# Mutational analysis of a minibinder against a Borreliaceae flagellar protein

The target is a flagellar protein from Borreliaceae: MSDNTNVILKKYLQDLILELKKLKAILEFENTKITQGIIDILETTNPKKDLIVNSINNYYTTINSWLKTQEQIQEEINKLIKDTLSLKEMIYTQYKNTYKMLKKIFAQKKAIPKIQFFKSSFNHKEPILLDVII

The starting design is a 64-residue minibinder: MTLKELKKLSAEDLFDYFFEQVEKSGKFPIGYVHSAMNMYVEWKTGDLEEAFKKLLIKFIEELQ

Predicted starting complex, target first:
């Protein structure tokens, strides 16, 4: 077992945890604003979420590559992995809550602010998917 | 569900099913959920229902 590999893996996992916490904080802020009826906040928060999600994807790709080379995983590394899984579940819960709130707002058939965060750079034929199954 | 059955669902019902599949998988794929939420908002404020459904079907198939 390489001690150097464990040091690098620990650092990447700690950095991933920081990115996950940043995303969670943005989602909590978003949900507060949406609860107040301020749904155009998404025009402000979405570019920030896009960058963080891309960073998270890159960390997971690298971390999964390193984990595949390990026969045994250090206890400290396992704890960090469990922390990332817990954060992912919390983030998912926040997205689900946002979806539930937006669904209610959209169903009311009142004037809905236009939200434009894909139109300037989006091709309507086939969107490029982020391949993020980690 | 089969691909044929998924294509028959409304976009809203398909999105509900997507969330169910994410929970069943236990994987919580942040990128898929983020992308799907972005497309849902674009559908509701724009004209992208078919693209939204195509995205959801791709994600659901990966989770199964």
């Amino acid at each position: 077992m390489s001690d150097n590999t464990n040091v690098i893996l620990k650092k990447y996992l700690q950095d991933l945890i920081l990115e996950l916490k940043k995303l969670k904080a943005i989602l909590e802020f978003e949900n507060t604003k949406i609860t107040q009826g301020i749904i155009d906040i998404l025009e402000t928060t979405n570019p920030k979420k896009d960058l963080i999600v891309n960073s998270i994807n890159n960390y997971y790709t690298t971390i999964n590559s390193w984990l595949k080379t390990q026969e045994q995983i250090q206890e400290e590394i396992n704890k960090l992995i469990k922390d990332t899984l817990s954060l992912k579940e919390m983030i998912y819960t926040q997205y689900k809550n946002t979806y539930k709130m937006l669904k209610k707002i959209f169903a009311q058939k009142k004037a809905i602010p236009k939200i434009q965060f894909f139109k300037s750079s989006f091709n309507h034929k086939e969107p490029i998917l982020l391949d993020v199954i980690i | 569900m089969t691909l044929k059955e998924l294509k028959k669902l409304s976009a809203e019902d398909l999105f509900d099913y997507f969330f169910e599949q994410v929970e069943k998988s236990g994987k919580f794929p942040i990128g898929y959920v983020h992308s799907a939420m972005n497309m849902y908002v674009e559908w509701k404020t724009g004209d992208l229902e078919e693209a939204f459904k195509k995205l959801l079907i791709k994600f659901i198939e990966e989770l199964q």

The site is largely helical. Binder helix 2 and the following loop lie against target K88, E89, Y92, K96, Y99 and K103. Binder helix 3 runs along target Y95 toward F106, also meeting the target's L42 to V53 stretch and a loop bearing I115, F117 and F122.

All complexes are computed models, and every binding outcome is a prediction drawn from them, not a measurement. Each step mutates the incumbent, the best binder design so far.

## Step 1: V41R+E42D

With the starting design as the baseline, V41R+E42D leaves predicted affinity about level. Binder R41 trades valine's nonpolar contacts with target L42, I115 and F117 for contact with L102 and a hydrogen bond to N46, close to the like-charged K49. The shorter binder D42 largely releases the target loop. The gains may offset the losses, and neither mutation is kept.

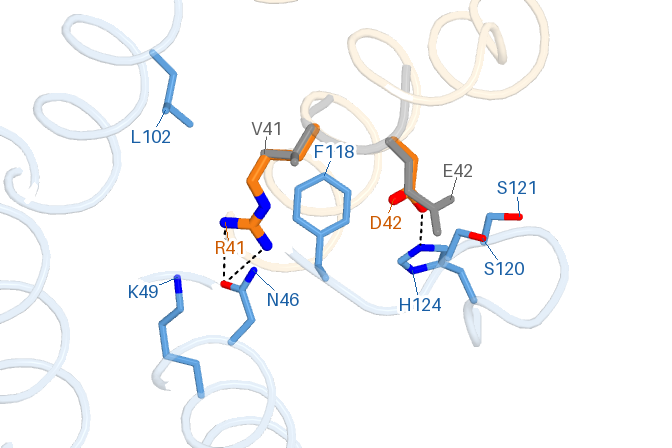
V41R+E42D near target N46, K49, L102 and F118, with old side chains gray, new ones orange and target residues blue. These views use one predicted model apiece and draw its polar contacts as dashes; the text counts only contacts that most of the models share.

## Step 2: I30L+M37R

If I30L+M37R goes ahead, the incumbent is predicted to remain the better binder. Binder L30 keeps isoleucine's partners and adds target Y92. Binder R37 forms a salt bridge with target E30 but leaves Y99 and approaches K49, so lost packing and charge repulsion may outweigh the new pairing.

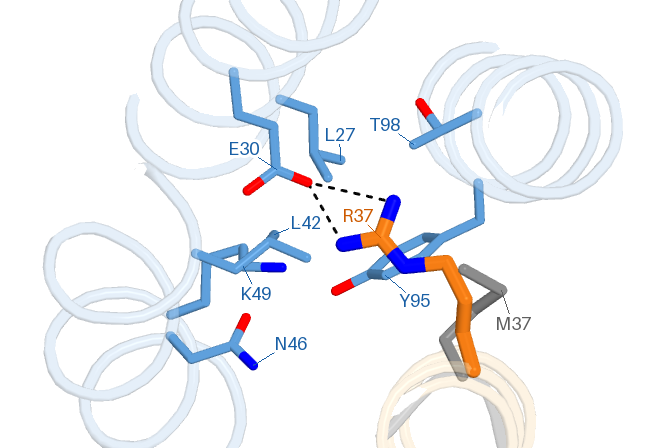
M37R among target E30, K49, Y95 and T98.

## Step 3: F28R+H34N+M37Q

Should the binder carry F28R+H34N+M37Q, its predicted affinity holds roughly steady, and the incumbent stays. Binder R28 adds a salt bridge to target E89, while binder N34 preserves histidine's hydrogen bonds to target D50 and Y95. Binder Q37 loses target Y99, so opposing effects may cancel.

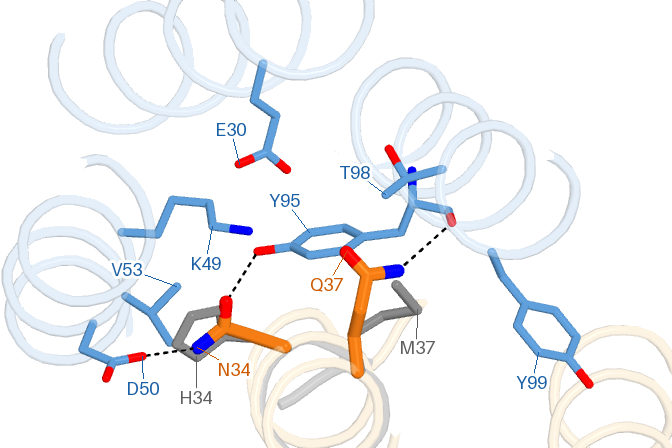
H34N+M37Q near target D50, V53, Y95, T98 and Y99.

## Step 4: D16S+M37K+L55V

Relative to the incumbent, D16S+M37K+L55V lowers predicted affinity. Binder S16 still hydrogen-bonds to target Y99 but cannot form the salt bridge to K103. Binder K37 pairs with target E30, sits near the positive K49 and abandons T98 and Y99. New contact between binder V55 and target F122 apparently fails to compensate.

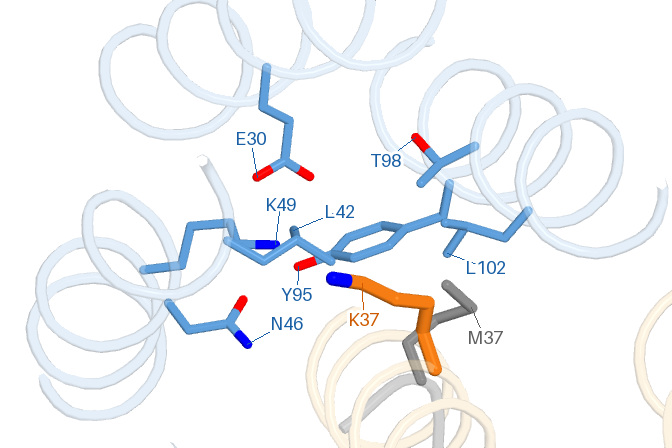
M37K beside target E30, K49, Y95 and T98.

## Step 5: E12D+H34R+V41I

If E12D+H34R+V41I is introduced, the incumbent is expected to remain by far the better binder. Binder R34 forms a salt bridge with target D50 but loses Y95 and K49. Binder D12 gains a backbone hydrogen bond with target Y99, and binder I41 adds target L102. Elsewhere, binder E23 loses its hydrogen bond to target Y92, and binder I30 leaves target K88, suggesting a wider disturbance.

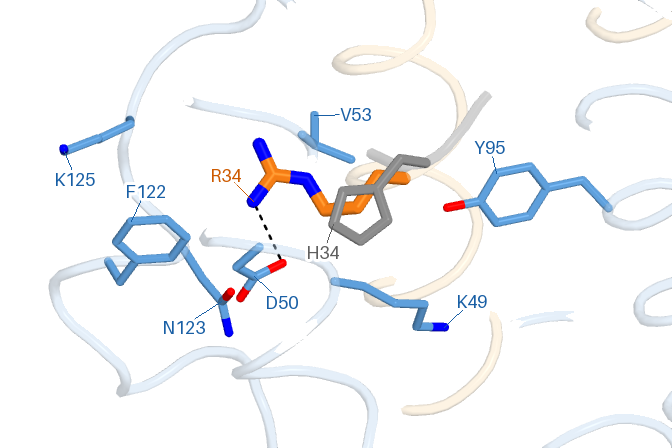
H34R with target K49, D50, V53 and Y95.

## Step 6: V33R+K44R

Should the binder carry V33R+K44R, its predicted affinity falls sharply. Binder R44 rests against target F106, as lysine does. Binder R33 reaches target Y92 as well as Y95, while binder F19 loses its packing and backbone hydrogen bond with target Y92. A long, charged side chain may crowd this aromatic patch.

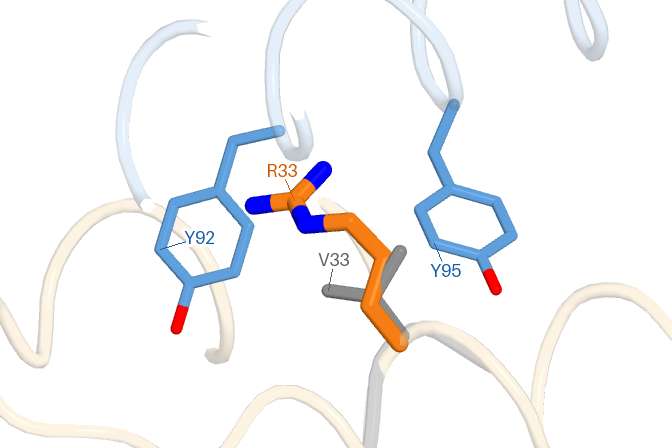
V33R beside target Y92 and Y95.

## Step 7: M37F+M39W+E42L

Against the incumbent, M37F+M39W+E42L reduces computed affinity. Binder F37 adds target L102, and binder W39 retains target F122, but binder L42 loses glutamate's hydrogen bond to the target F118 backbone. Contacts with target K88 and E89 also thin out, so the added bulk may shift the binder's seating.

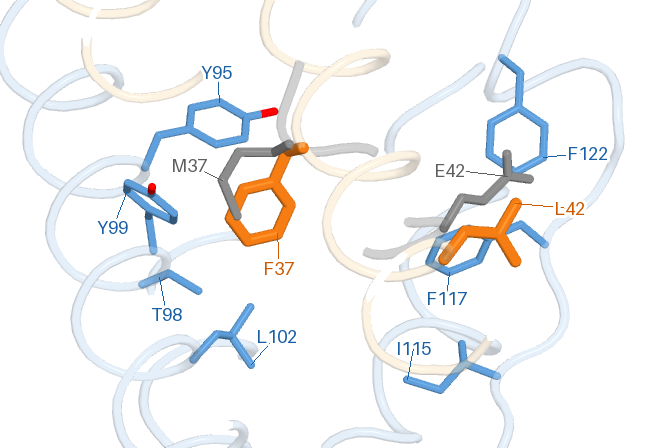
M37F+E42L near target Y95, Y99, L102, I115 and F117.

## Step 8: H34K+K44R

If H34K+K44R goes ahead, the incumbent is predicted to be outperformed, and both mutations are carried forward. Binder K34 exchanges hydrogen bonds to target D50 and Y95 for a salt bridge with D50, still lying against K49 and V53. Binder R44 stays on target F106.

The charge pair plausibly helps, but arginine forms it too in step 5. Lysine's slimmer end may fit better, although the accompanying mutations differ and prevent a clean comparison.

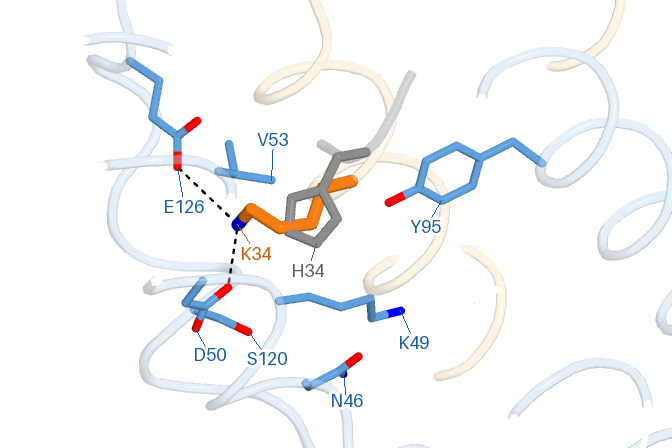
H34K among target K49, D50, V53 and Y95.

## Step 9: V22F+L48E

Should the binder take on V22F+L48E, its modelled affinity drops steeply. Binder V22 sits against target Y92, whereas the larger phenylalanine only grazes it, perhaps because the ring cannot fit the same space. Binder position 48 has no lasting target contact either way, though a charge there could affect the fold.

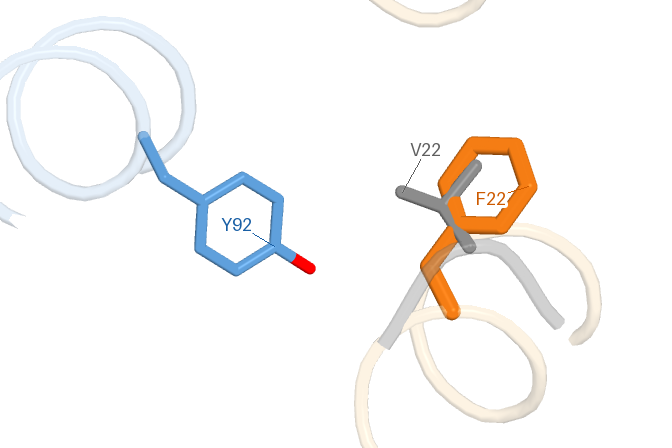
V22F next to target Y92.

## Step 10: E23D+K27R

With the incumbent as the baseline, E23D+K27R raises predicted affinity, and both are kept. Binder E23 by now only pairs with target K96; aspartate retains that salt bridge and restores packing and a hydrogen bond to target Y92. Binder R27 leaves target I128 and regains a backbone hydrogen bond to K88. The shorter acid may seat helix 2 more closely, though either mutation could be responsible.

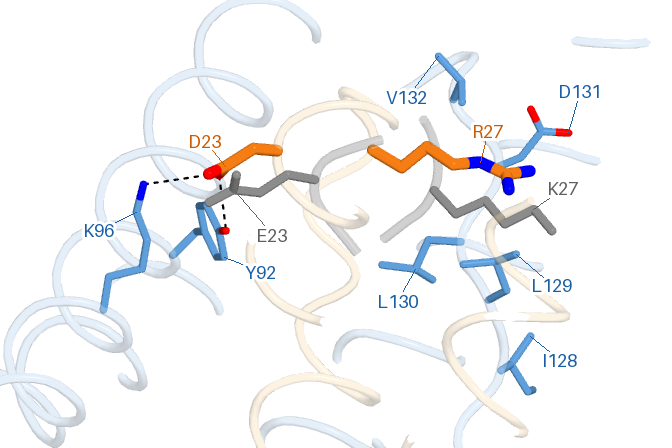
E23D+K27R with target Y92, K96, I128 and D131.

## Step 11: F28H+R44I+T45L

If F28H+R44I+T45L is made, the incumbent remains much the better binder in the prediction. Binder H28 keeps phenylalanine's partners. Binder I44 still touches target F106 but cannot reproduce arginine's hydrogen bond to its backbone, and binder L45 trades target F106 for I112. A looser hold at this end of helix 3 may contribute.

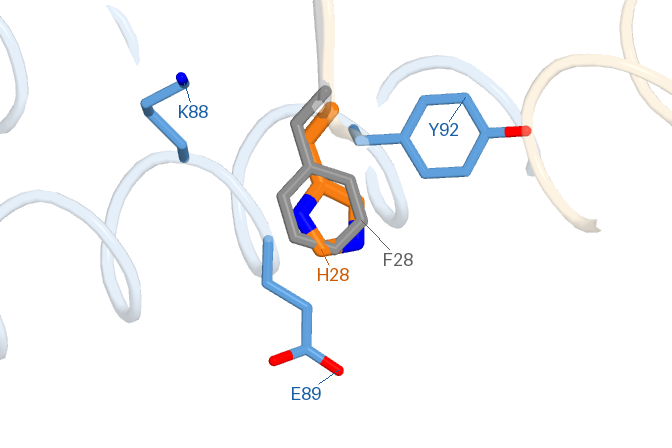
F28H beside target K88, E89 and Y92.

## Step 12: F28R+D47G+K54E

Should the binder carry F28R+D47G+K54E, its predicted affinity rises, making this the new incumbent. Binder R28 preserves packing against target K88 and Y92, adds a salt bridge with E89, and replaces binder R27 in hydrogen bonding through the backbone to target K88. Arginine seems suited to this mixed surface. However, F28R also appears in the neutral step 3, and binder G47 and E54, though lacking stable target contacts, may help indirectly.

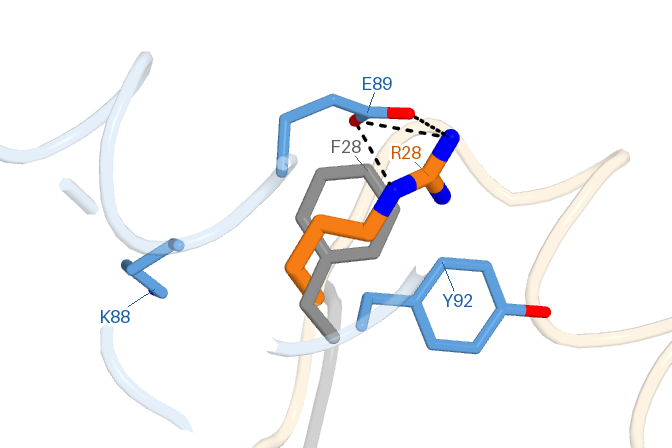
F28R beside target K88, E89 and Y92.

## Step 13: E12D+F19H+L55F

Compared with the incumbent, E12D+F19H+L55F lowers expected affinity. Binder H19 keeps the backbone hydrogen bond to target Y92 but no longer lies against it, and binder D12 withdraws from target K103. Binder F55 gains target P127. The smaller, more polar histidine may cover the target's tyrosines less well.

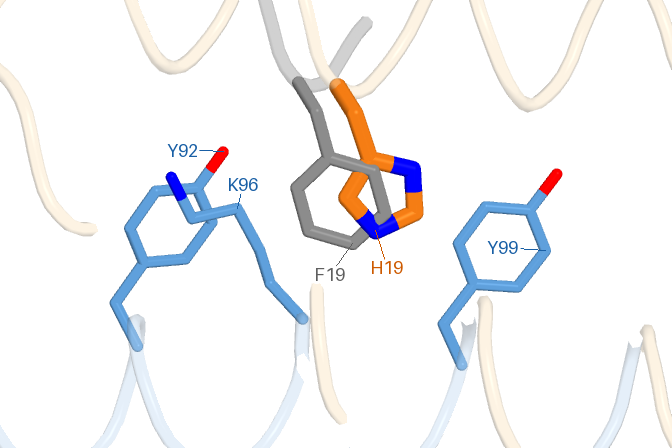
F19H among target Y92, K96 and Y99.

## Step 14: N38G+E42V+T45F

If N38G+E42V+T45F goes ahead, the incumbent is predicted to stay the stronger binder. Binder V42 settles against target F122, and binder F45 adds target I112 and F118. However, binder Y40 and V41 lose target Y99 and F117, respectively. Binder G38 gives up only glancing contacts, but glycine may destabilize the helix.

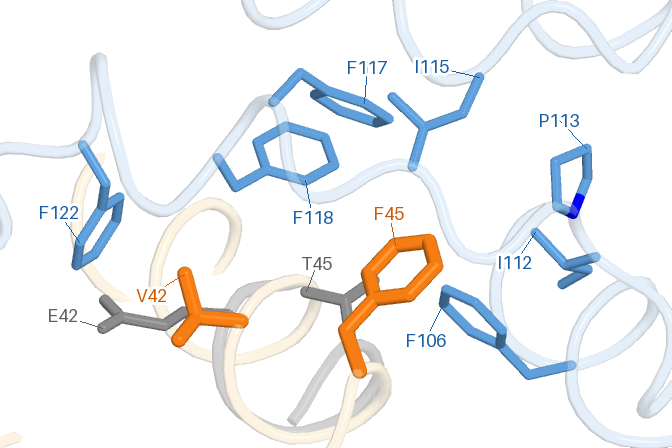
E42V+T45F near target F106, I112, F118 and F122.

## Step 15: I30F+E42D

Should the binder carry I30F+E42D, its computed affinity falls. Binder F30 adds target Y92 to K88 and I91, while binder D42 gains a salt bridge to target K114 and packing against F117 and F122. Although binder V33 loses target Y92, the contacts mostly grow and do not readily explain the decline.

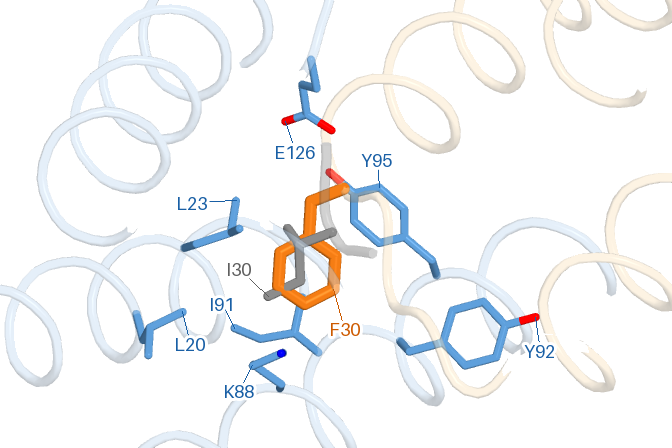
I30F among target L23, K88, I91 and Y92.

## Step 16: V22A+D23I+Y32F

Relative to the incumbent, V22A+D23I+Y32F greatly lowers predicted affinity. Binder A22 scarcely reaches target Y92, and binder I23 forfeits the hydrogen bond to target Y92 and the salt bridge to K96. Binder F32 keeps target L129 and adds P127. Binder F19 also leaves target Y92, suggesting that helix 2 loses its seating.

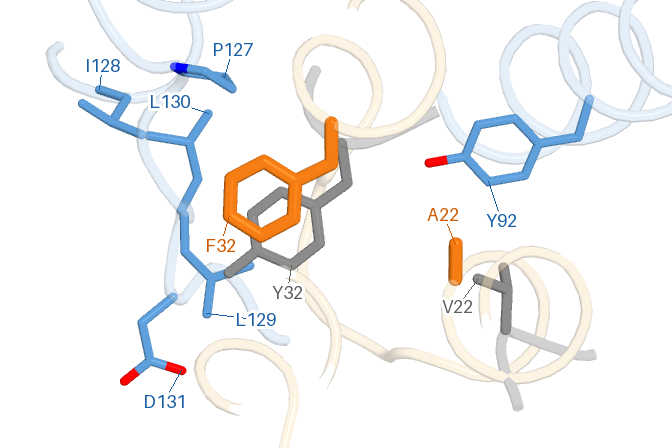
V22A+Y32F with target Y92, P127 and L129.

## Step 17: D23T+I30V+V33A

If D23T+I30V+V33A is introduced, the incumbent is expected to remain far superior as a binder. Binder T23, polar but uncharged, only brushes target Y92 and K96. Binder V30 moves from target K88 toward L23 and I56, while binder A33 retains target Y92 and Y95. Binder F19 again leaves target Y92, a pattern shared with step 16 that may reflect the missing acid.

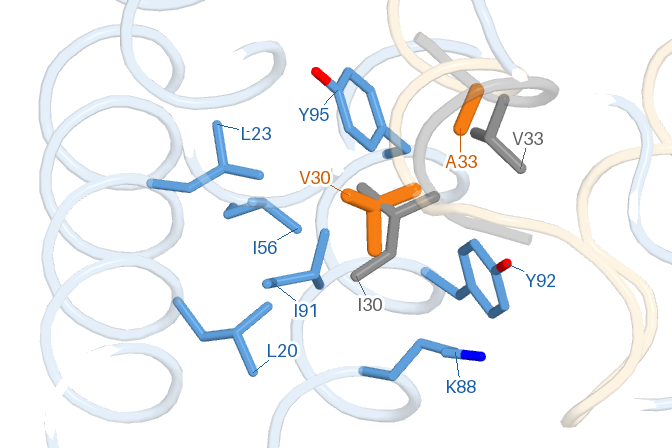
I30V+V33A near target L23, I56, I91, Y92 and Y95.

## Step 18: E42S+T45Q

Should the binder carry E42S+T45Q, its predicted affinity stays about the same, and neither is kept. Binder position 42 is marginal to the interface before and after, and binder Q45 exchanges target F106 for I112. This edge appears tolerant of polar substitutions.

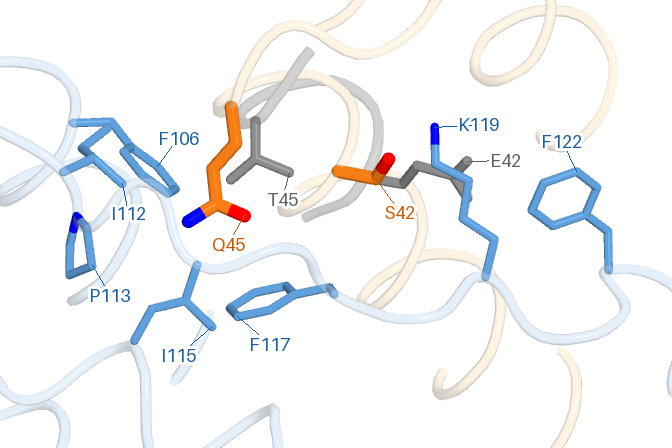
E42S+T45Q near target F106, I112, K119 and F122.

## The resulting design: E23D+K27R+F28R+H34K+K44R+D47G+K54E

The best design combines steps 8, 10 and 12. It has a confidently modelled interface and is predicted to bind far better than the starting design.

Its sequence is: MTLKELKKLSAEDLFDYFFEQVDKSGRRPIGYVKSAMNMYVEWRTGGLEEAFKELLIKFIEELQ

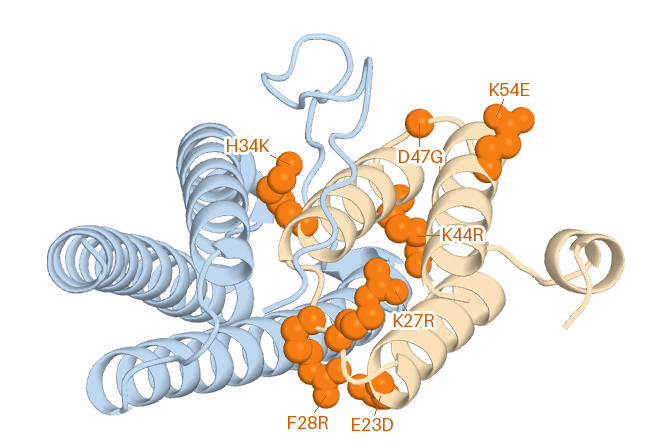
The final complex, with the target pale blue, the binder pale orange and mutated side chains as orange spheres.

## What the target wants from a binder

Because mutations always come in groups, preferences at single positions are inferences. The predictions favor close nonpolar coverage of target Y92, Y95 and Y99, supplied by the binder's aromatic F15, F19 and Y40, compact V22 and V33, and flexible M37. Binder I30 extends this surface to target K88 and I91.

Around that core, they favor complementary charges: binder D16 and D23 opposite target K103 and K96, and binder R27, R28 and K34 opposite target D131, E89 and D50. Binder R44 and T45 hold target F106 at the end of helix 3.

The predictions disfavor designs that resize binder V22 or V33, replace I30, remove the acid at 16 or 23, or put a positive charge or aromatic ring at 37. Extra contacts with the target loop do not reliably help, whereas every variant that wholly separates binder F19 from target Y92 is predicted to bind far worse.